# Redesigning a minibinder against a DUF6922 protein

A phenylalanine on one of the target's helices sits in the middle of this site, with other hydrophobic side chains around it and arginines toward the edges. The target is a DUF6922 domain-containing protein from Chloroflexota, and the sequence may cover just one domain.

Target sequence: MNDENRLPKSAYRYFWEIDPAQLDVSAHPRYVIERLLEYGDFPELRWLFRRFPREQIVDTLKRSRQLSRRRAAFWALYFDVPSHSVRCLQKPFHQQRDAIWPY

Starting binder, 93 residues: VLPPRIRDKLRKFKRRTYRVLNNSGIDPEARRFAEKLYTIAQKLYAKYNYYNDDDDDDDDDDDDDEIIDEIEDVLDFAEDFIKYLINADAAAA

Folding the sequences together gives this model.
């Protein structure tokens, strides 16, 4: 029986910081979305796309600081999202601000 | 022109994606995912050809190596997904 508040068992291997059987998906949607975008195979991604509306997945993609650049680039192409709107793909905003820092 | 390594990877990716799309027994969600993967290959072609065709040789700038590496990384991820779809039970025929 699929409990939409619980991860599918095939995804458990991607959530090493916690007990994945105890994770409340609805309480931590960004964490779940980020982890599966970074590590998931098609079965976990199919579950992800069924569990969350596309808008929520795309919003997480844009705002995430956790995705690797290469995965963020892949998903930006997949969802037709401009790379300038994806934080992980915004080259060197921290480097451009190095000349103007408090200390 | 694309480096031979990248051109070969794109050709393999397109061939494998075509195989998935022509499998009439594939799960509709897997088919839709494969269609998106094919679109990514087209976008990579457009991005790479646009960047390379306007200049004599951009390899001297070193920035081209990073762009080619990024394209290759994205293509490798897309390839892993398409290989999975070829071998998965979700494509039952």

The binder meets the site mainly through its second and third helices. All structures and binding effects here are computed rather than measured, so they may be mistaken. Each mutant is built on the baseline, the best design so far, and its changes carry forward only if it improves on that design. Changes always refer to the binder.

## 1. A30->Q/L85->V

A30->Q/L85->V is predicted to leave binding about the same. Both positions start against target F42, one from helix 2 and one from helix 3. Glutamine keeps that contact, while the shorter valine has no stable partner. Binder E70 also loses its salt bridge to target R69. Either the losses cost little or the glutamine offsets them.

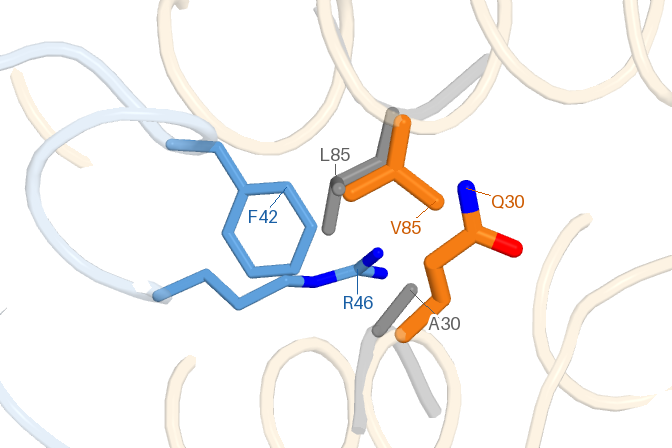
A30->Q/L85->V beside target F42 and R46, with old side chains in gray, new ones in orange and target residues in blue. Each close-up shows one of several predicted models, with close polar atoms joined by dashes; the text counts only contacts that most of the models share.

## 2. E66->Y/V74->P

By the model, E66->Y/V74->P is about as likely to bind as the baseline. On helix 3, E66 only grazes target K91, and tyrosine finds no lasting contact. Proline keeps the valine's contacts with target A73 and F74 and adds L77, while binder K43 loses its hydrogen bond to the L77 backbone. Proline usually strains a helix, so the added contact may be offsetting a cost.

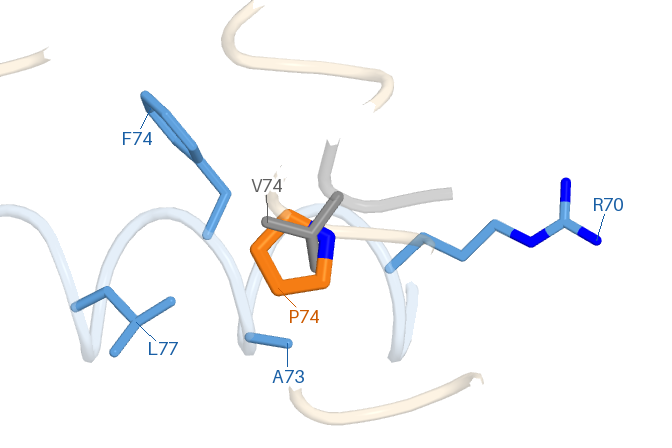
V74->P with target R70, A73, F74 and L77.

## 3. A78->K

A78->K is computed to be unfavorable. The helix 3 alanine just brushes target F74, whereas lysine presses against it. Binder I40 loses that ring, and binder K43 lets go of target L77. A long, charged side chain probably crowds this hydrophobic spot.

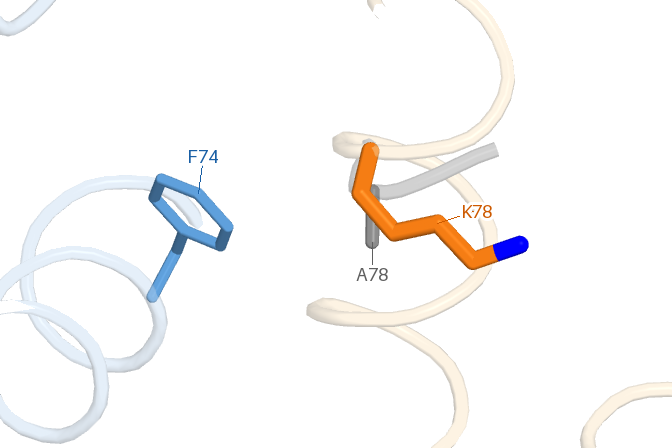
A78->K next to target F74.

## 4. L37->F

The helix 2 change L37->F is predicted to weaken binding. Leucine and phenylalanine both lie against target F74, so the larger ring gains no new partner. Binder A78 now meets F74 too, and binder K43 loses target L77. The rigid ring may fit less well than leucine and shift the helices.

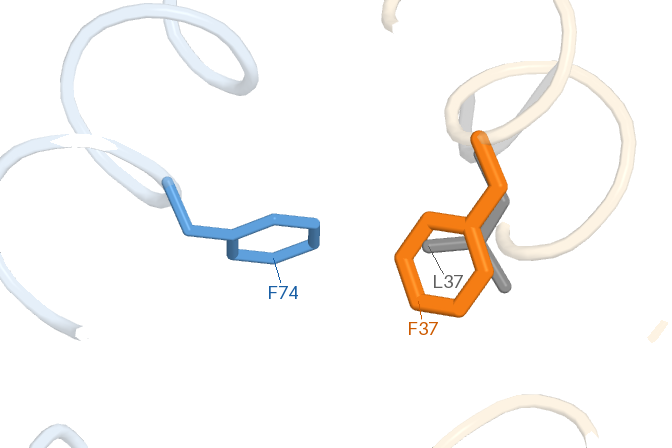
L37->F next to target F74.

## 5. E66->V

With E66->V, predicted binding is essentially unchanged. Valine trades a glancing contact with target K91 for one with target L89. Binder A78 gains target F74 and binder K43 loses target L77, just as with L37->F, so those shifts alone cannot explain that mutant's predicted weakening.

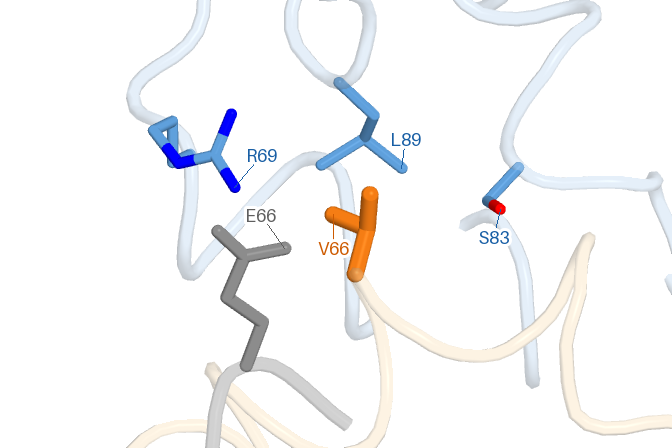
E66->V with target R69, S83 and L89, the old binder laid onto the new pose.

## 6. F81->H

F81->H makes the binder more likely to bind, by the model, and becomes the baseline. The helix 3 phenylalanine rests against target D41, L45 and F74. Histidine only skims these, along with G40 and F42, while binder F33 gains contact with target L45. A smaller, more polar ring may suit the edge of the acidic D41 loop and leave F33 room to settle.

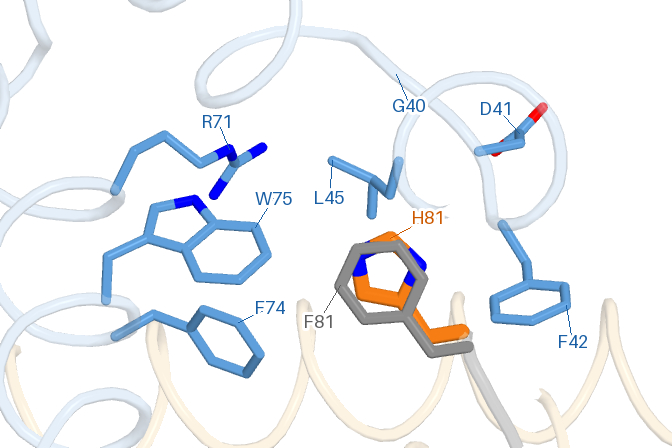
F81->H among target G40, D41, F42, L45 and F74.

## 7. L85->A

L85->A is predicted to weaken binding greatly. Alanine cannot reach target F42 as leucine does, and binder Y84 loses F42 as well. Binder V74 also parts from target A73. Valine gave up the same leucine contact in mutant 1 without a net penalty, but that design had F81 and Q30. The wider loosening around F42 may be what matters here.

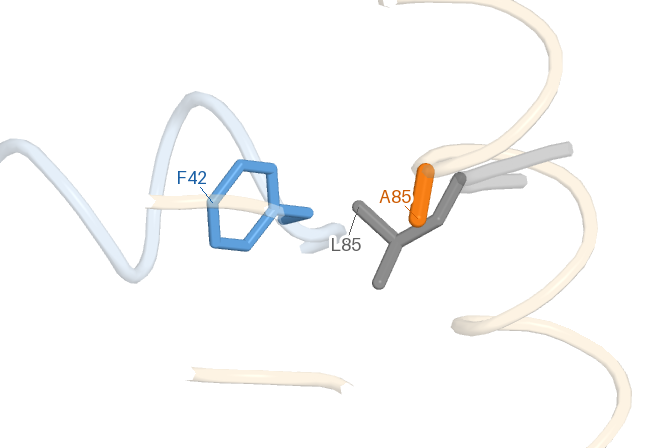
L85->A beside target F42.

## 8. E70->K/V74->I

The pair E70->K/V74->I is computed to be unfavorable. On helix 3, the glutamate lies against target A73. Lysine instead touches target W101 and puts a positive charge near R69. Isoleucine keeps target A73 and F74 and adds L77. Charge repulsion is a plausible cause, though the extra bulk at 74 could also contribute.

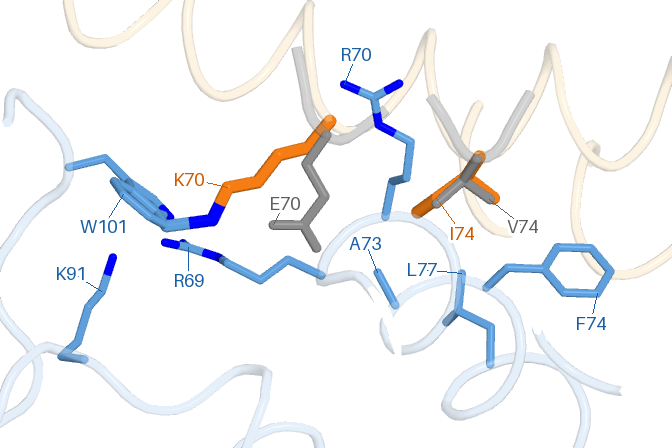
E70->K/V74->I with target R69, A73, F74, L77 and W101.

## 9. Y84->M

By the model, Y84->M is less likely to bind. The tyrosine, late in helix 3, covers target D41, F42 and P43. Methionine keeps D41 and F42 but misses P43, and binder H81 settles against D41. Aromatic rings stack well on proline, and a flexible chain is probably a poor substitute for that flat face.

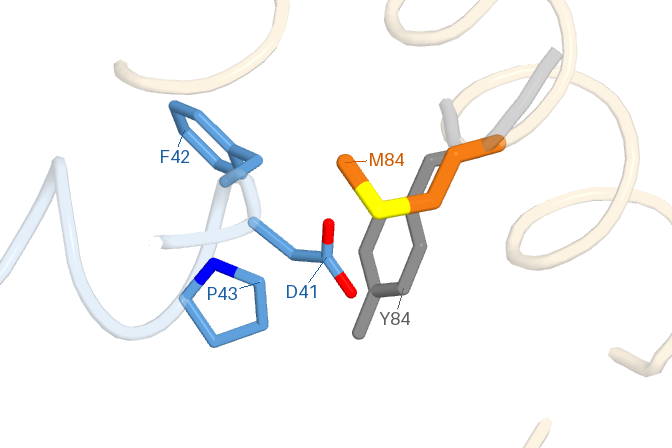
Y84->M over target D41, F42 and P43.

## 10. E29->N/E66->D

Predicted binding weakens with E29->N/E66->D. Near the start of helix 2, E29 leans on target R46 and forms a salt bridge with R50. Neutral asparagine keeps only R46. At 66, where the baseline has no stable contact, aspartate grazes target Q95. The lost bridge is the likelier cause, but this pair does not isolate it.

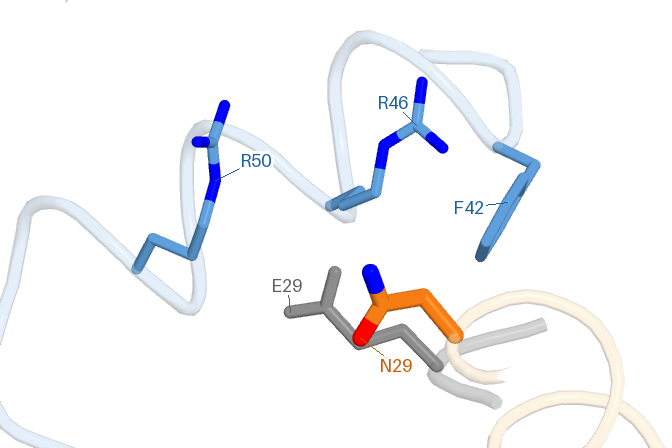
E29->N with target F42, R46 and R50.

## 11. F33->I

F33->I is computed to be strongly unfavorable. The helix 2 phenylalanine nestles among target F42, L45, F49 and Y78. With isoleucine, the binder has no reliable predicted placement, so its new contacts cannot be read. A shorter, branched side chain presumably fails to fill this aromatic pocket, suggesting that the ring is an anchor.

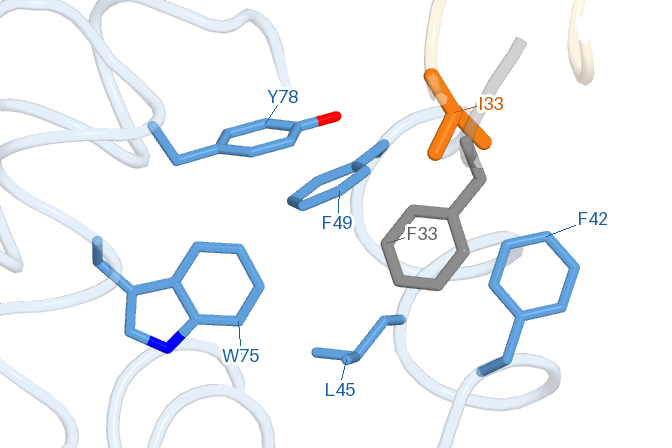
F33->I with target F42, L45, F49, W75 and Y78.

## 12. E70->L

E70->L is computed to be roughly neutral. Leucine keeps target A73 and adds R70 and W101. Binder L44, K47 and I67 also reach the target's tail, at W101, P102 and I100 respectively. The wider footprint brings no predicted gain, perhaps because the tail is flexible. Position 70 evidently need not be acidic.

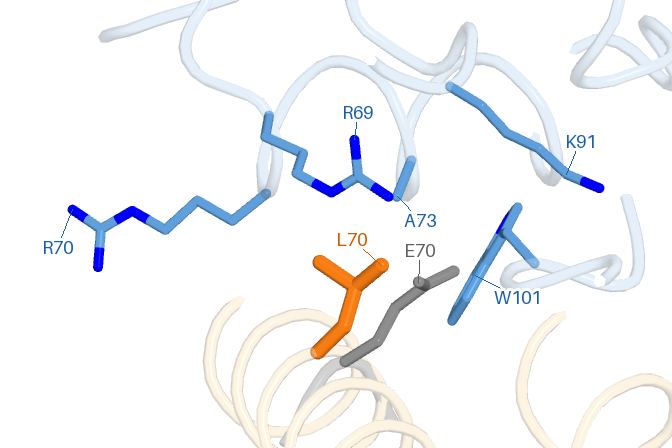
E70->L with target R69, R70, A73, K91 and W101.

## 13. E29->Y/F77->E

The double mutant E29->Y/F77->E shows no real change in predicted binding. Tyrosine lies along target R46 and R50 without the salt bridge. On helix 3, F77 contacts target R71, F74 and W75. Glutamate gives up W75 but bridges to both R70 and R71, and binder D80 also pairs with R70. Binder F33 loses target L45. The new charge pairs may balance the losses.

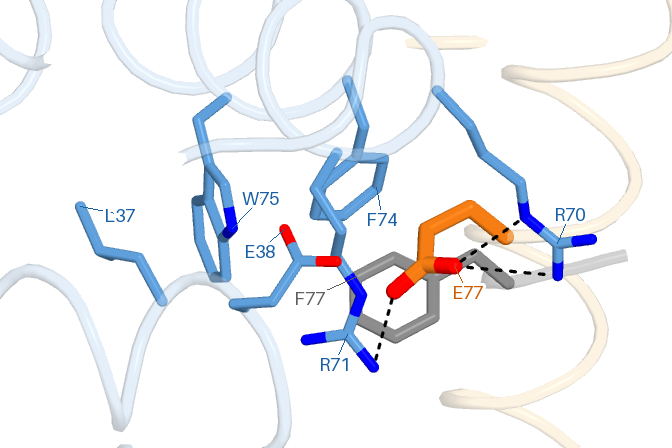
F77->E with target R70, R71, F74 and W75.

## 14. A78->L

A78->L leaves the design less likely to bind, by the model. Leucine leans fully on target F74, which alanine scarcely reaches, and binder K43 loses its hydrogen bond to the target L77 backbone. Since both lysine and leucine are unfavorable here, size looks like the shared problem.

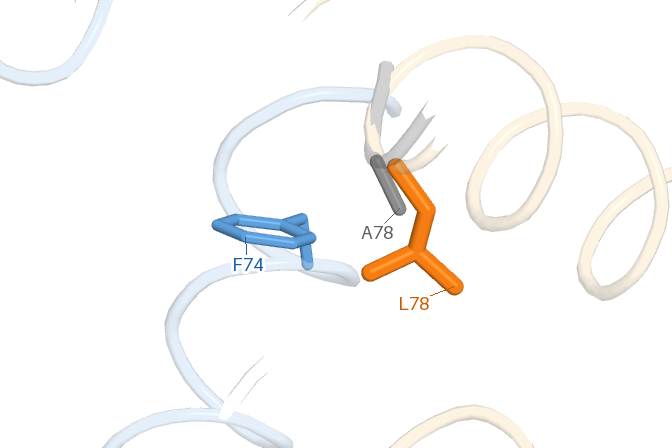
A78->L next to target F74.

## 15. E29->R

Reversing a charge with E29->R is predicted to weaken binding. Arginine still touches target R46 but loses the bridge to R50, while binder L44 picks up target W101. A positive side chain likely suits these arginines poorly. Asparagine also lost R50 in an unfavorable mutant, whereas tyrosine stayed against it in a neutral one.

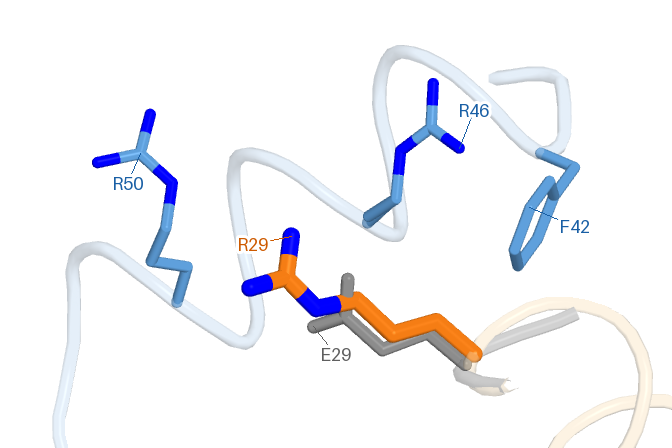
E29->R with target F42, R46 and R50.

## 16. I40->V/D63->H

I40->V/D63->H is predicted to strengthen binding, and both changes join the baseline. On helix 2, valine touches the same target F74, L77 and Y78 as isoleucine. Position 63, on helix 3, has no stable target contact before or after. The contacts do not explain the gain. A snugger fit at 40 or less repulsion within the binder's acidic stretch could contribute, and neither change is tested alone.

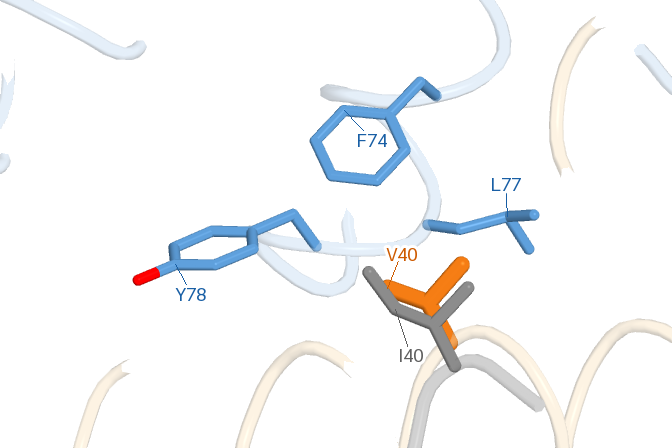
I40->V against target F74, L77 and Y78.

## 17. V74->I/Y84->I

The model makes V74->I/Y84->I less likely to bind than the baseline. At 74, isoleucine adds target L77 and W101 to the valine's A73 and F74. At 84, it keeps only target D41, dropping F42 and P43. Losing the ring fits the methionine result, but V74->I has now appeared in two unfavorable pairs and may share the cost.

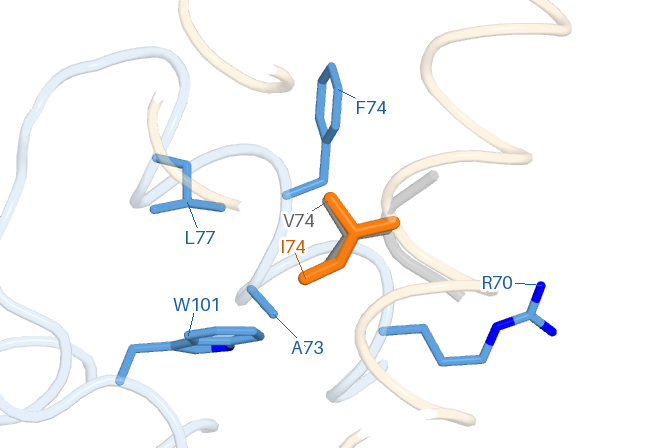
V74->I with target R70, A73, F74, L77 and W101.

## 18. D73->G/F77->D

D73->G/F77->D is computed to make little difference. On helix 3, glycine replaces the aspartate's salt bridge to target R70 with a hydrogen bond from its own backbone. Aspartate at 77 loses target W75, keeps F74 and bridges to R70 and R71. As with glutamate, pairing with these arginines seems able to stand in for the ring.

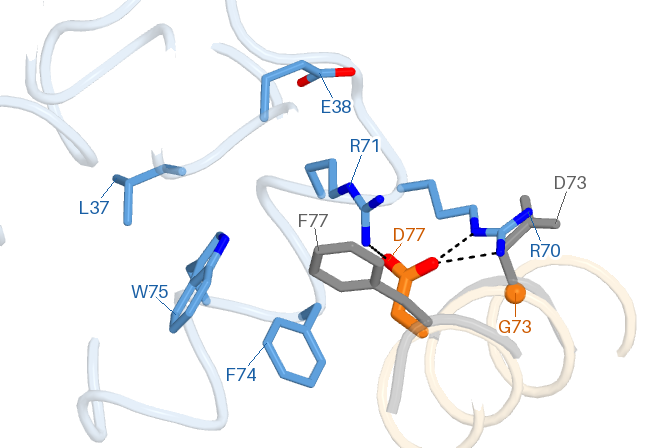
D73->G/F77->D with target R70, R71, F74 and W75.

## The final design

The best design is mutant 16, which carries I40->V/D63->H/F81->H relative to the start. By the model it is far more likely to bind than the starting binder, and its interface is predicted with confidence.

Final sequence: VLPPRIRDKLRKFKRRTYRVLNNSGIDPEARRFAEKLYTVAQKLYAKYNYYNDDDDDDDDDDHDDEIIDEIEDVLDFAEDHIKYLINADAAAA

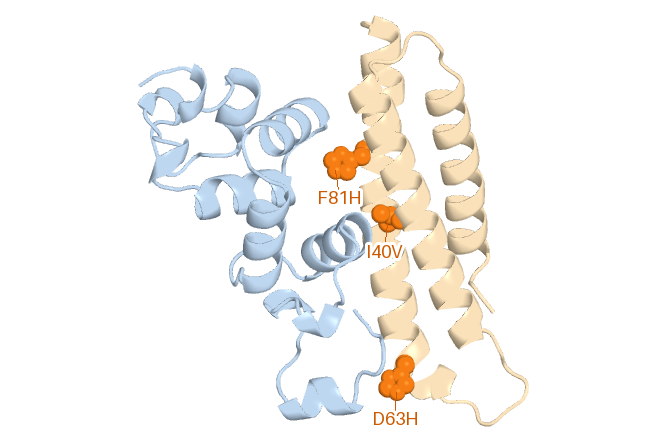
The final complex, with the target in pale blue, the binder in pale orange and the side chains that differ from the start as orange spheres.

## What this target wants

The predictions favor a closely fitted hydrophobic center. Binder F33 supplies an aromatic ring to the pocket of target F42, L45, F49 and Y78. Binder Y84 and L85 cover target F42, with the tyrosine extending over P43. Replacing either ring with a nonaromatic side chain, or cutting L85 to alanine, is computed to be unfavorable.

Around target F74, the predictions favor modest side chains: leucine at binder 37, alanine at 78, and the valines at 40 and 74, though neither valine's contribution is isolated. Histidine is preferred to phenylalanine at 81, beside the target's D41 loop. Extra bulk at 37 or 78 is best avoided, and added contacts alone do not promise stronger predicted binding.

At the rim, acidic binder residues meet target arginines: D27 with R46, E29 with R50, E70 with R69 and D73 with R70. Binder K43 pairs with target D80. Position 77 accepts a ring or, in the pairs tried, an acid, and position 70 accepts leucine. The predictions argue against positive charge at 29 and, less certainly, at 70.